Researcher: The target is the late competence development protein ComFB from Thiomicrospira: MAFDAIQNYYEKLVFDEIVQHYWTHELSEDELEDIACIALNTMSPRYIRHHVDLCFFMSQEERNRMVDEVKIAVAFAYKKVFS

The starting design is an antibody Fv, with its heavy chain (HC) and light chain (LC) each numbered sequentially: VH: QVQLQESGPGLVKPSETLSLTCTVSGGSVSSRRHYWGWIRQPPGKGLEWIGSIRYKRRTNYNPSLKSRVTISVDTSKNQFSLKMNSMTAADTAVYYCARQLQLSRLLSIRQYIVALDYWGQGTLVTVSS VL: QSALTQPPSVSGAPGQRVAISCTGSSAKIGEGEYVHWYQQLPRTAPKLLIYGNKQRASGVPDRFSGSQSGTSASLVITGLQPEDEADYFCQSWDISLQTVVFGTGTKVTVL

Predicted complex (target, then binder):
């Protein structure tokens, strides 16, 4: 497969958000995976080549908006898993 | 709060099997939220992860030890256990049990984030004739 | 190498700053891998100090901080106290070896 290095950048941001703010909330691996899937399905993917410096293709403002979007999506997903 | 306490023999003969038990209080070994792990530390040296178990889900072993290690759960006693076959002098260490937090990456084959948030006090196991 | 590399020792006077490095291959510390830190006081079990590169575990004072960049991570202790004298270990998951790996350990001495 010629596309081994292609990655949805939102996956990285969702994973980072989970590790930073949800990992110690007494949640199982399965629950965290469900939260991640729900959050990712609320956003349009942003594909990148994971070896490339993101500053070349995205402004800091764009990256900040994506992070804010991810925080909202993960919070929504958390509520959905436990509602 | 979760507390962990190791128990088992302090002395094991070469080629024999080590059997250790960890008793969990303030939590459940059958929890779907946590893995239960074993770590060892030779005296004056660094730490080596042995493996972990999540009840009725998955058991993971350090590949360098996998052929001689079995980790199991006893839900009736709220305990989990380590068996390690074919002990040698190189296996002399303090053995710790621990609660393990674990998360899998979505797109990566067996890429995990693993941390150990509660540890037992440790038990010294000496392998000697 | 099967372990993360740390300096064997660092020292500082009370109130000063010390930093402990933790380095490894991209399979151990790289994109998508996280570094955790443990404090081991004399004759005691390790205790989780920092997880996820920079998050303090419950009850850990804010004079402890962690960071990660490239294939290197760092634990910084500011306002060094006598009770901080301990061994410190970093830890990650090695995707190549498929196992948890610990650092070689750093003894912090308070002068």
């Amino acid at each position: 497969m010629a596309f081994d290095a292609i990655q949805n950048y939102y996956e990285k941001l969702v994973f980072d958000e989970i590790v930073q703010h949800y990992w110690t909330h007494e949640l199982s691996e399965d629950e965290l995976e469900d939260i991640a899937c729900i959050a990712l399905n609320t956003m349009s993917p942003r594909y990148i080549r994971h070896h490339v410096d993101l500053c070349f293709f995205m402004s800091q403002e764009e990256r900040n908006r994506m992070v804010d979007e991810v925080k909202i999506a993960v919070a929504f997903a958390y509520k959905k898993v436990f509602s | 709060q979760v507390q962990l306490q190791e128990s088992g023999p302090g002395l094991v003969k070469p080629s024999e099997t080590l059997s250790l038990t960890c008793t969990v209080s303030g939590g459940s070994v059958s929890s779907r939220r946590h893995y239960w792990g074993w770590i060892r530390q030779p005296p004056g040296k660094g730490l080596e992860w042995i493996g972990s178990i999540r009840y009725k889900r998955r058991t993971n072993y350090n590949p360098s030890l996998k052929s001689r290690v079995t980790i199991s759960v006893d839900t009736s006693k709220n305990q989990f256990s380590l068996k390690m076959n074919s002990m040698t002098a190189a296996d002399t260490a303090v053995y710790y049990c621990a609660r393990q937090l674990q998360l899998s990456r979505l797109l990566s084959i067996r890429q995990y984030i693993v941390a150990l948030d509660y540890w037992g006090q440790g038990t010294l196991v000496t392998v000697s004739s | 190498q099967s372990a993360l590399t740390q300096p064997p020792s660092v020292s500082g006077a009370p109130g000063q700053r010390v930093a402990i490095s933790c380095t490894g291959s991209s399979a151990k510390i790289g994109e998508g891998e996280y570094v955790h830190w443990y404090q081991q006081l004399p004759r005691t079990a390790p205790k989780l100090l920092i997880y996820g590169n920079k998050q303090r575990a419950s009850g850990v004072p804010d004079r402890f901080s962690g960071s990660q960049s490239g294939t290197s991570a760092s634990l910084v202790i500011t306002g060094l106290q006598p009770e901080d004298e301990a061994d410190y270990f970093c830890q990650s998951w090695d995707i190549s070896l498929q196992t948890v790996v610990f650092g070689t350990g750093t003894k912090v001495t308070v002068l």

How does it sit?

Modeller: All structures and binding outcomes here are computed predictions, not laboratory measurements. HC CDR-H3 lies across a hydrophobic patch formed by target F15, W23 and L32. Arginines from the HC loops pair with the acidic target residues E26, E29, D30 and E31, while the LC meets the target helix around D16 and Q20.

Researcher: Can a variant with L to N at HC position 107 and A to I at HC position 115 out-bind the starting design?

Modeller: No, it is predicted to tie, so the start remains the incumbent. In CDR-H3, HC N107 only grazes target E11, as leucine does, and HC I115 rests on target W23, as alanine does. The extra bulk finds no new partner.

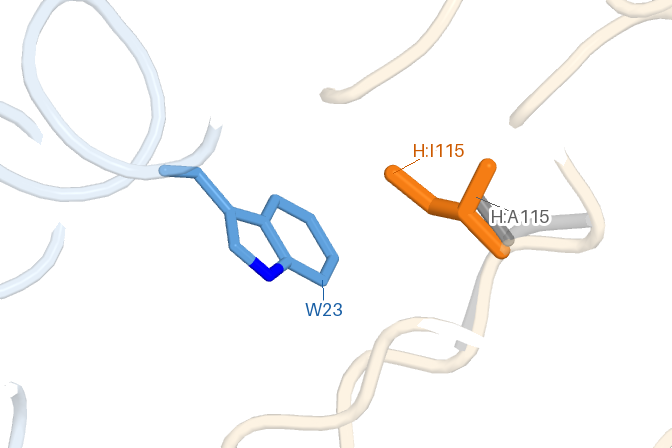
A to I at HC position 115 beside target W23, with the old side chain gray, the new one orange and target residues blue. Only one of the repeated predictions is pictured each time, with dashes for its possible hydrogen bonds; the discussion ignores those that don't recur across predictions.

Researcher: Is L to P at HC position 101 an upgrade?

Modeller: No, it's a predicted downgrade. The CDR-H3 leucine leans on target W23, but with proline no reliable pose emerges. Proline restricts the backbone and lacks an amide hydrogen, so it may distort the loop.

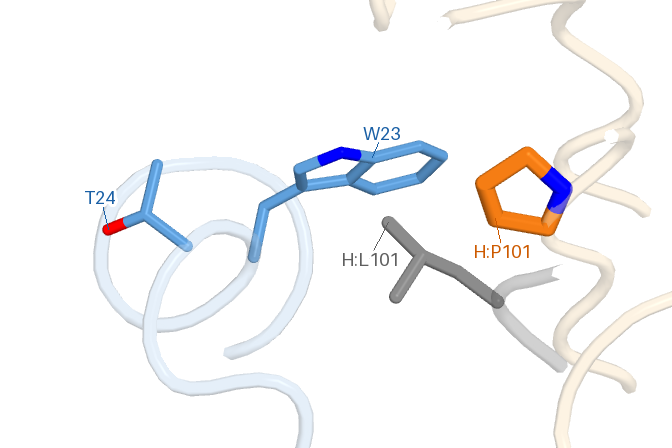
L to P at HC position 101, with target W23 and T24.

Researcher: Is R to L at HC position 105, with Q to N at LC position 55, an improvement or a regression?

Modeller: A large predicted improvement, and it becomes the incumbent. In CDR-H3, HC L105 keeps arginine's contact with target F15 and adds A36, a nonpolar setting that plausibly suits leucine. In CDR-L2, LC N55 still touches target Q20 and now hydrogen-bonds to it. HC S108 and I109 also gain contacts with target E11 and Q7, respectively. The substitutions come together, so neither can take sole credit.

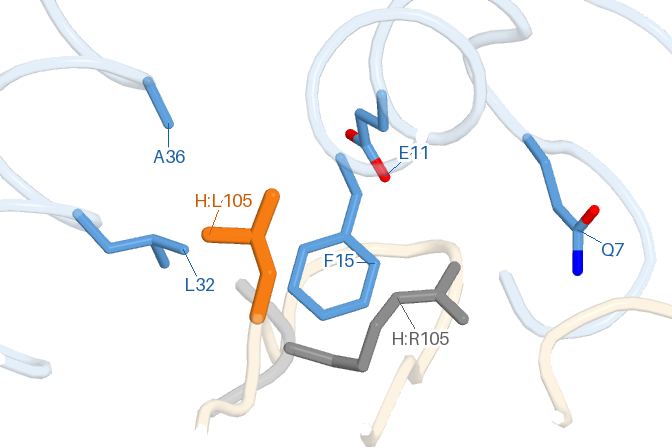
R to L at HC position 105, with target F15, L32 and A36.

Researcher: Can Q to F at HC position 111 out-bind the incumbent?

Modeller: No, the prediction is a tie, and glutamine stays. This CDR-H3 residue touches target F15 and hydrogen-bonds to the E11 backbone. Phenylalanine gives up the bond but lies against target E11, K12 and F15, apparently an even trade.

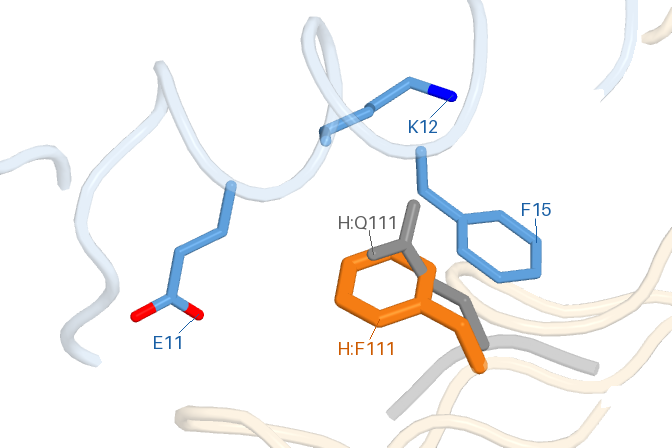
Q to F at HC position 111, with target E11, K12 and F15.

Researcher: Is Q to E at HC position 100 an upgrade?

Modeller: No, it's a computed downgrade. Neither residue keeps contact with the target from this CDR-H3 position, but the salt bridges from HC R33 to target E31 and HC R99 to target E26 disappear. Added negative charge may be unwelcome facing so acidic a surface.

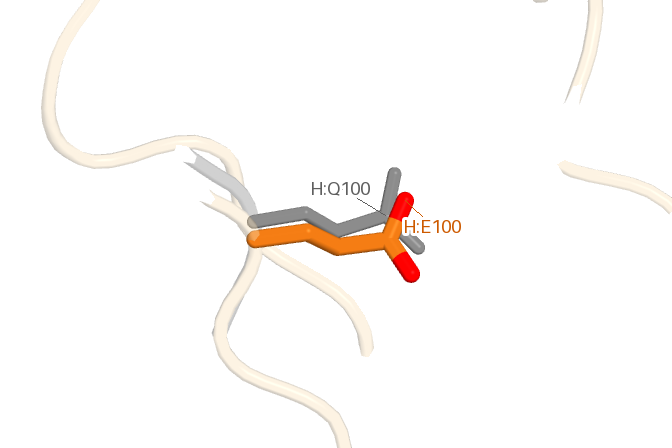
Q to E at HC position 100, with no target residue close enough to draw.

Researcher: Is L to M at HC position 105, with I to L at HC position 109, an improvement or a regression?

Modeller: A large predicted regression. HC M105 keeps target F15 but loses A36. Further along CDR-H3, HC I109 touches target Q7 and K12 and makes a backbone hydrogen bond to E11, all of which leucine loses. Both substitutions remain hydrophobic, so shape probably matters, though their effects can't be separated.

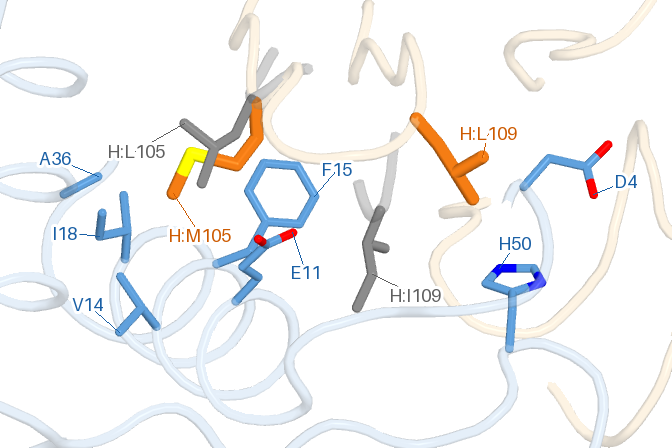
L to M at HC position 105 and I to L at HC position 109, with target residues including E11, F15 and A36.

Researcher: Can S to K at HC position 104 out-bind the incumbent?

Modeller: No, it falls far short in the prediction. The CDR-H3 serine only brushes target F15, E29 and L32. Lysine makes a backbone hydrogen bond to target E29, but the pose moves, separating HC L105 from target A36 and HC S108 from target E11. Those losses may explain the drop.

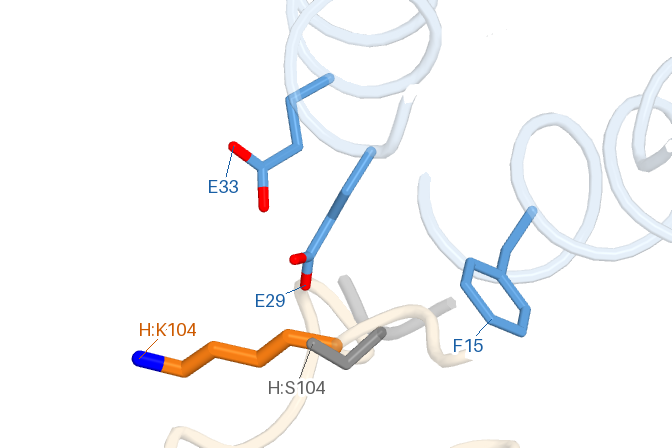
S to K at HC position 104, with target F15, E29 and E33.

Researcher: Is I to L at HC position 113 an upgrade?

Modeller: Yes, it's a predicted upgrade and the new incumbent. Both isomers sit in CDR-H3 against target F15, V19 and W23. Leucine branches further from the backbone and may fit this patch more comfortably. In CDR-H1, HC R32 also gains a salt bridge to target E31 and a hydrogen bond to S28.

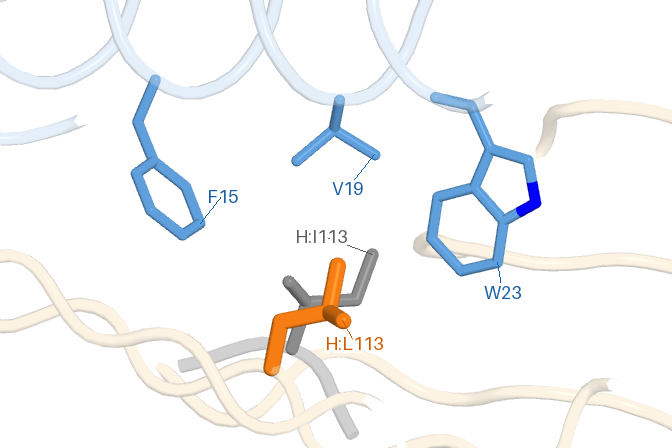
I to L at HC position 113, with target F15, V19 and W23.

Researcher: Is R to K at HC position 33 an improvement or a regression?

Modeller: A modelled regression. Like arginine, this CDR-H1 lysine bonds to the target's E26 backbone, touches S28 and pairs with E31. However, neighbouring HC R32 loses its bonds to target S28 and E31, so the cost may be indirect.

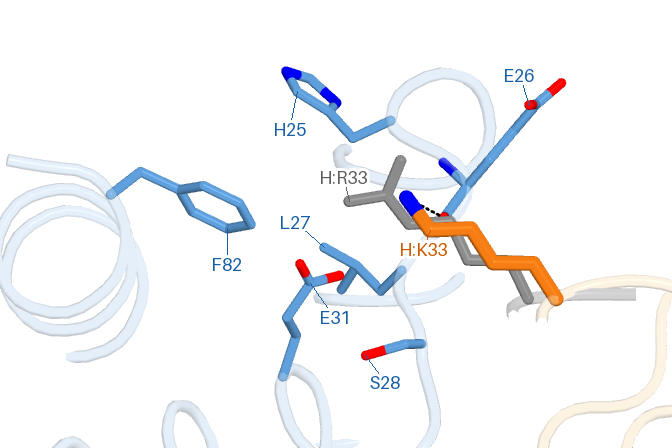
R to K at HC position 33, with target E26, S28 and E31.

Researcher: With HC L113 now in place, can S to K at HC position 104 out-bind the incumbent?

Modeller: No, it is expected to tie, and serine stays. Serine's hydrogen bond to target E29 goes, and lysine merely skims target F15 and L32, while HC R54 gains a salt bridge to target E29. The earlier heavy penalty seems to depend on the surrounding design.

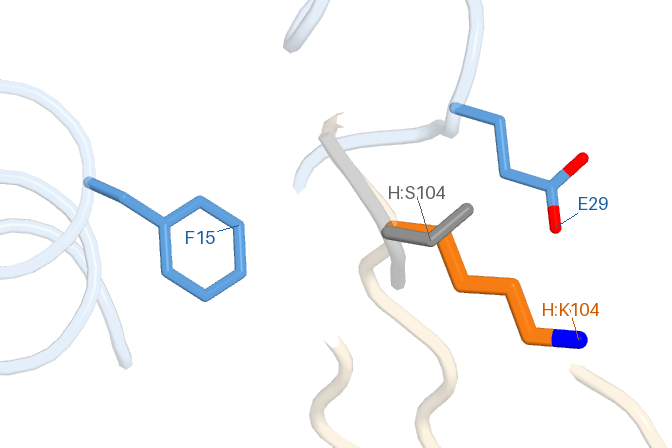
S to K at HC position 104, with target F15 and E29.

Researcher: Is L to F at HC position 113 an upgrade?

Modeller: No, it's a predicted downgrade. Phenylalanine meets the same target F15, V19 and W23, but HC Q111 loses its bond to the target's E11 backbone. The ring may be too bulky for a space that leucine fits.

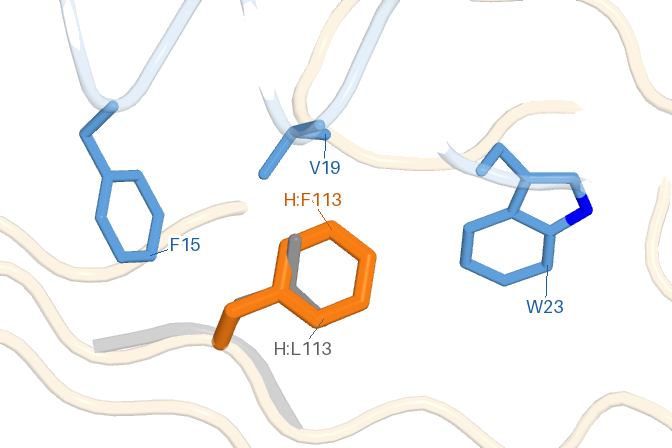
L to F at HC position 113, with target F15, V19 and W23.

Researcher: Is L to F at HC position 107 an improvement or a regression?

Modeller: A computed regression. The ring keeps leucine's contact with target E11 and reaches L40, but HC L105 loses target L32 and HC R32 loses target S28 and E31. The added reach seems to unsettle contacts elsewhere.

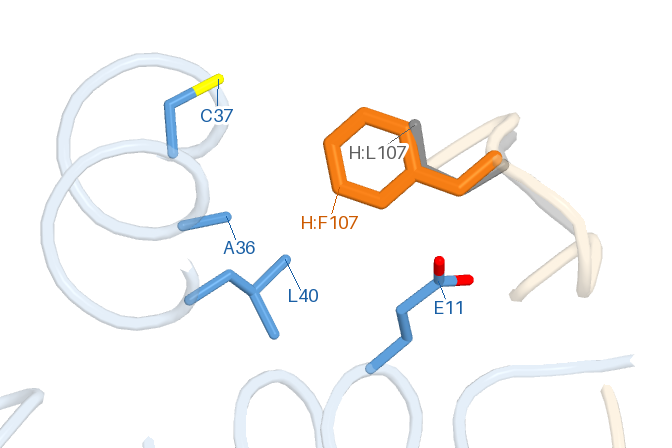
L to F at HC position 107, with target E11, A36 and L40.

Researcher: Can L to R at HC position 101 out-bind the incumbent?

Modeller: Yes, it is predicted to, and it becomes the incumbent. Arginine keeps leucine's contact with target W23, hydrogen-bonds to that residue's backbone and also lies against target E26. A long chain with a positive tip plausibly suits this border between hydrophobic and acidic surfaces. HC H34 gains a bond to target E26, and HC Y35 and R54 engage target E29.

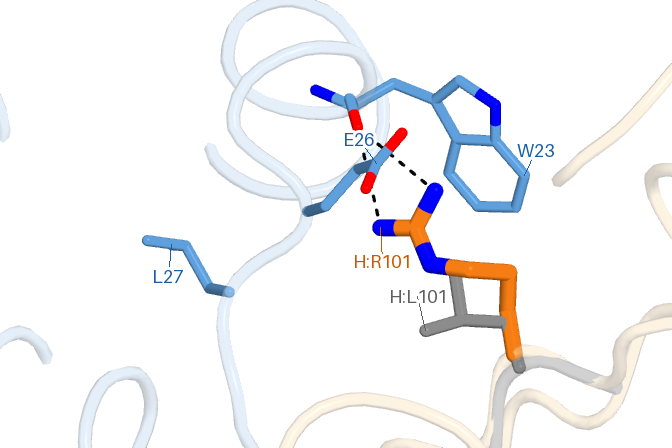
L to R at HC position 101, with target W23, E26 and L27.

Researcher: Is I to K at HC position 109 an upgrade?

Modeller: No, it's a modelled downgrade. Isoleucine nestles against target Q7, E11 and K12, with a backbone hydrogen bond to E11, whereas lysine holds no lasting contact. Since leucine also comes away here, isoleucine's branching near the backbone may be what seats this stretch.

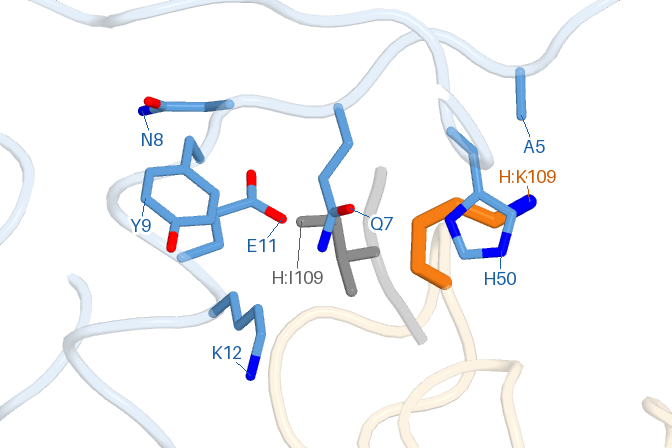
I to K at HC position 109, with target residues including Q7, E11 and K12.

Researcher: Is I to K at HC position 109, with Q to F at HC position 111, an improvement or a regression?

Modeller: A predicted regression. HC F111 again trades glutamine's hydrogen bond for packing against target E11 and K12, while HC K109 loses isoleucine's contacts. The ring apparently can't make up for that loss.

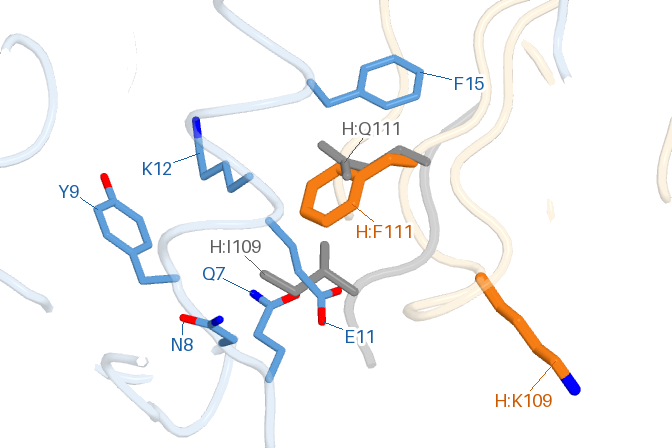
I to K at HC position 109 and Q to F at HC position 111, with target Q7, E11, K12 and F15.

Researcher: Can T to A at LC position 99 out-bind the incumbent?

Modeller: No, the computed result is a tie, and threonine stays. Neither residue engages the target from this CDR-L3 position, so little change is unsurprising.

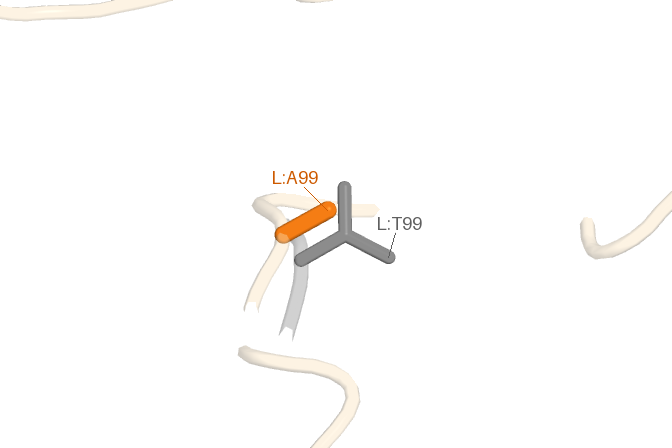
T to A at LC position 99, with no target residue close enough to draw.

Researcher: Is H to F at HC position 34 an upgrade?

Modeller: No, it's a predicted sideways move, so histidine stays. In CDR-H1, phenylalanine preserves the ring's contact with target E26 but cannot hydrogen-bond to it, which suggests that bond is dispensable.

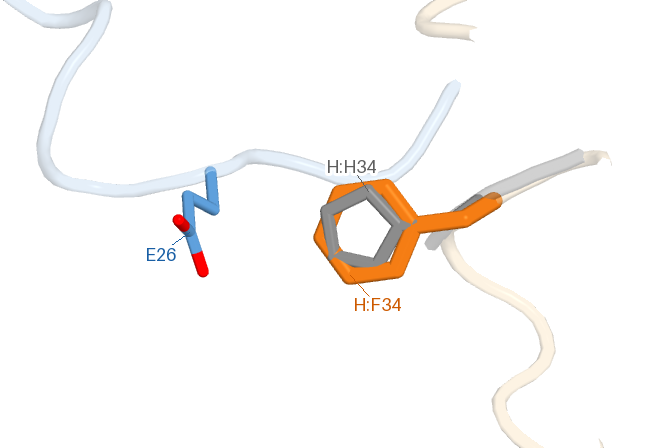
H to F at HC position 34, with target E26.

Researcher: Is R to K at HC position 33, with T to P at HC position 59, an improvement or a regression?

Modeller: Neither; it is predicted to perform on par, and the incumbent stands. HC K33 keeps the contacts with target E26 and S28 but loses the E31 salt bridge. HC position 59, in CDR-H2, stays clear of the target with either residue. The contacts don't explain why lysine is tolerated now, and both the proline and HC R101 are new since it appeared alone.

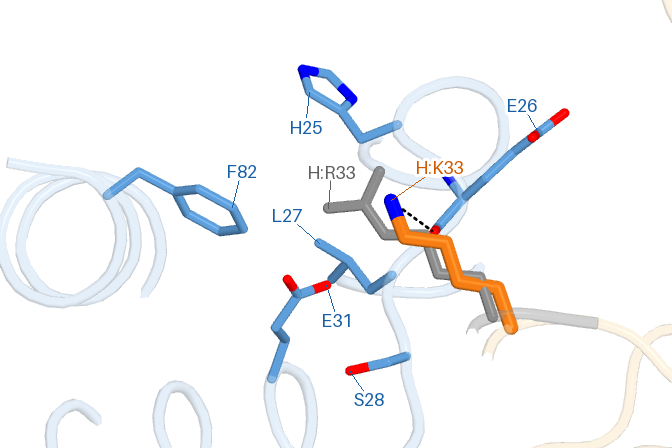
R to K at HC position 33, with target E26, S28 and E31.

Researcher: Which design comes out best overall?

Modeller: The one carrying L to R at HC position 101, R to L at HC position 105, I to L at HC position 113 and Q to N at LC position 55. It is predicted to bind far better than the start, with a confidently modelled interface.

Its sequence is: VH: QVQLQESGPGLVKPSETLSLTCTVSGGSVSSRRHYWGWIRQPPGKGLEWIGSIRYKRRTNYNPSLKSRVTISVDTSKNQFSLKMNSMTAADTAVYYCARQRQLSLLLSIRQYLVALDYWGQGTLVTVSS VL: QSALTQPPSVSGAPGQRVAISCTGSSAKIGEGEYVHWYQQLPRTAPKLLIYGNKNRASGVPDRFSGSQSGTSASLVITGLQPEDEADYFCQSWDISLQTVVFGTGTKVTVL

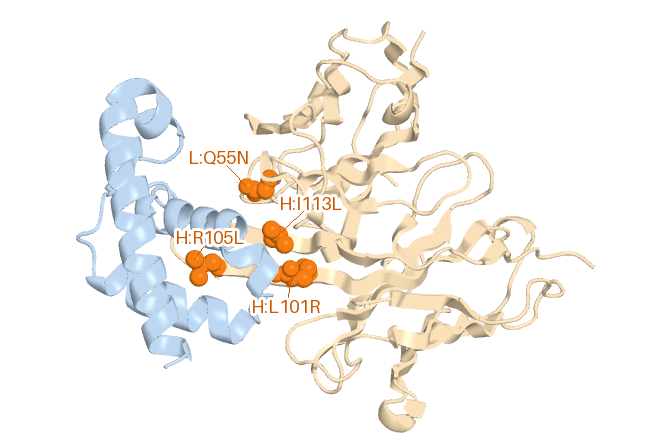
The whole final complex, with the target pale blue, the binder pale orange and side chains that differ from the start as orange spheres.

Researcher: What does this target want from a binder?

Modeller: The predictions favor aliphatic side chains on its hydrophobic patch: HC L103 and L105 around target F15 and L32, and HC L113 against target F15, V19 and W23. They favor arginine at HC position 101, between target W23 and E26, with HC R32, R33, R54 and R99 pairing with the acidic loop and helix. HC S108 and the branched I109 hold target Q7 and E11, while LC Y34, Y51 and N55 line the target helix from F15 to W23.

They disfavor proline at HC position 101, negative charge at HC position 100, phenylalanine at HC positions 107 and 113, and giving up HC I109. Positive charge is no general remedy, even on this acidic target: lysine brings no predicted gain at HC positions 104 or 109.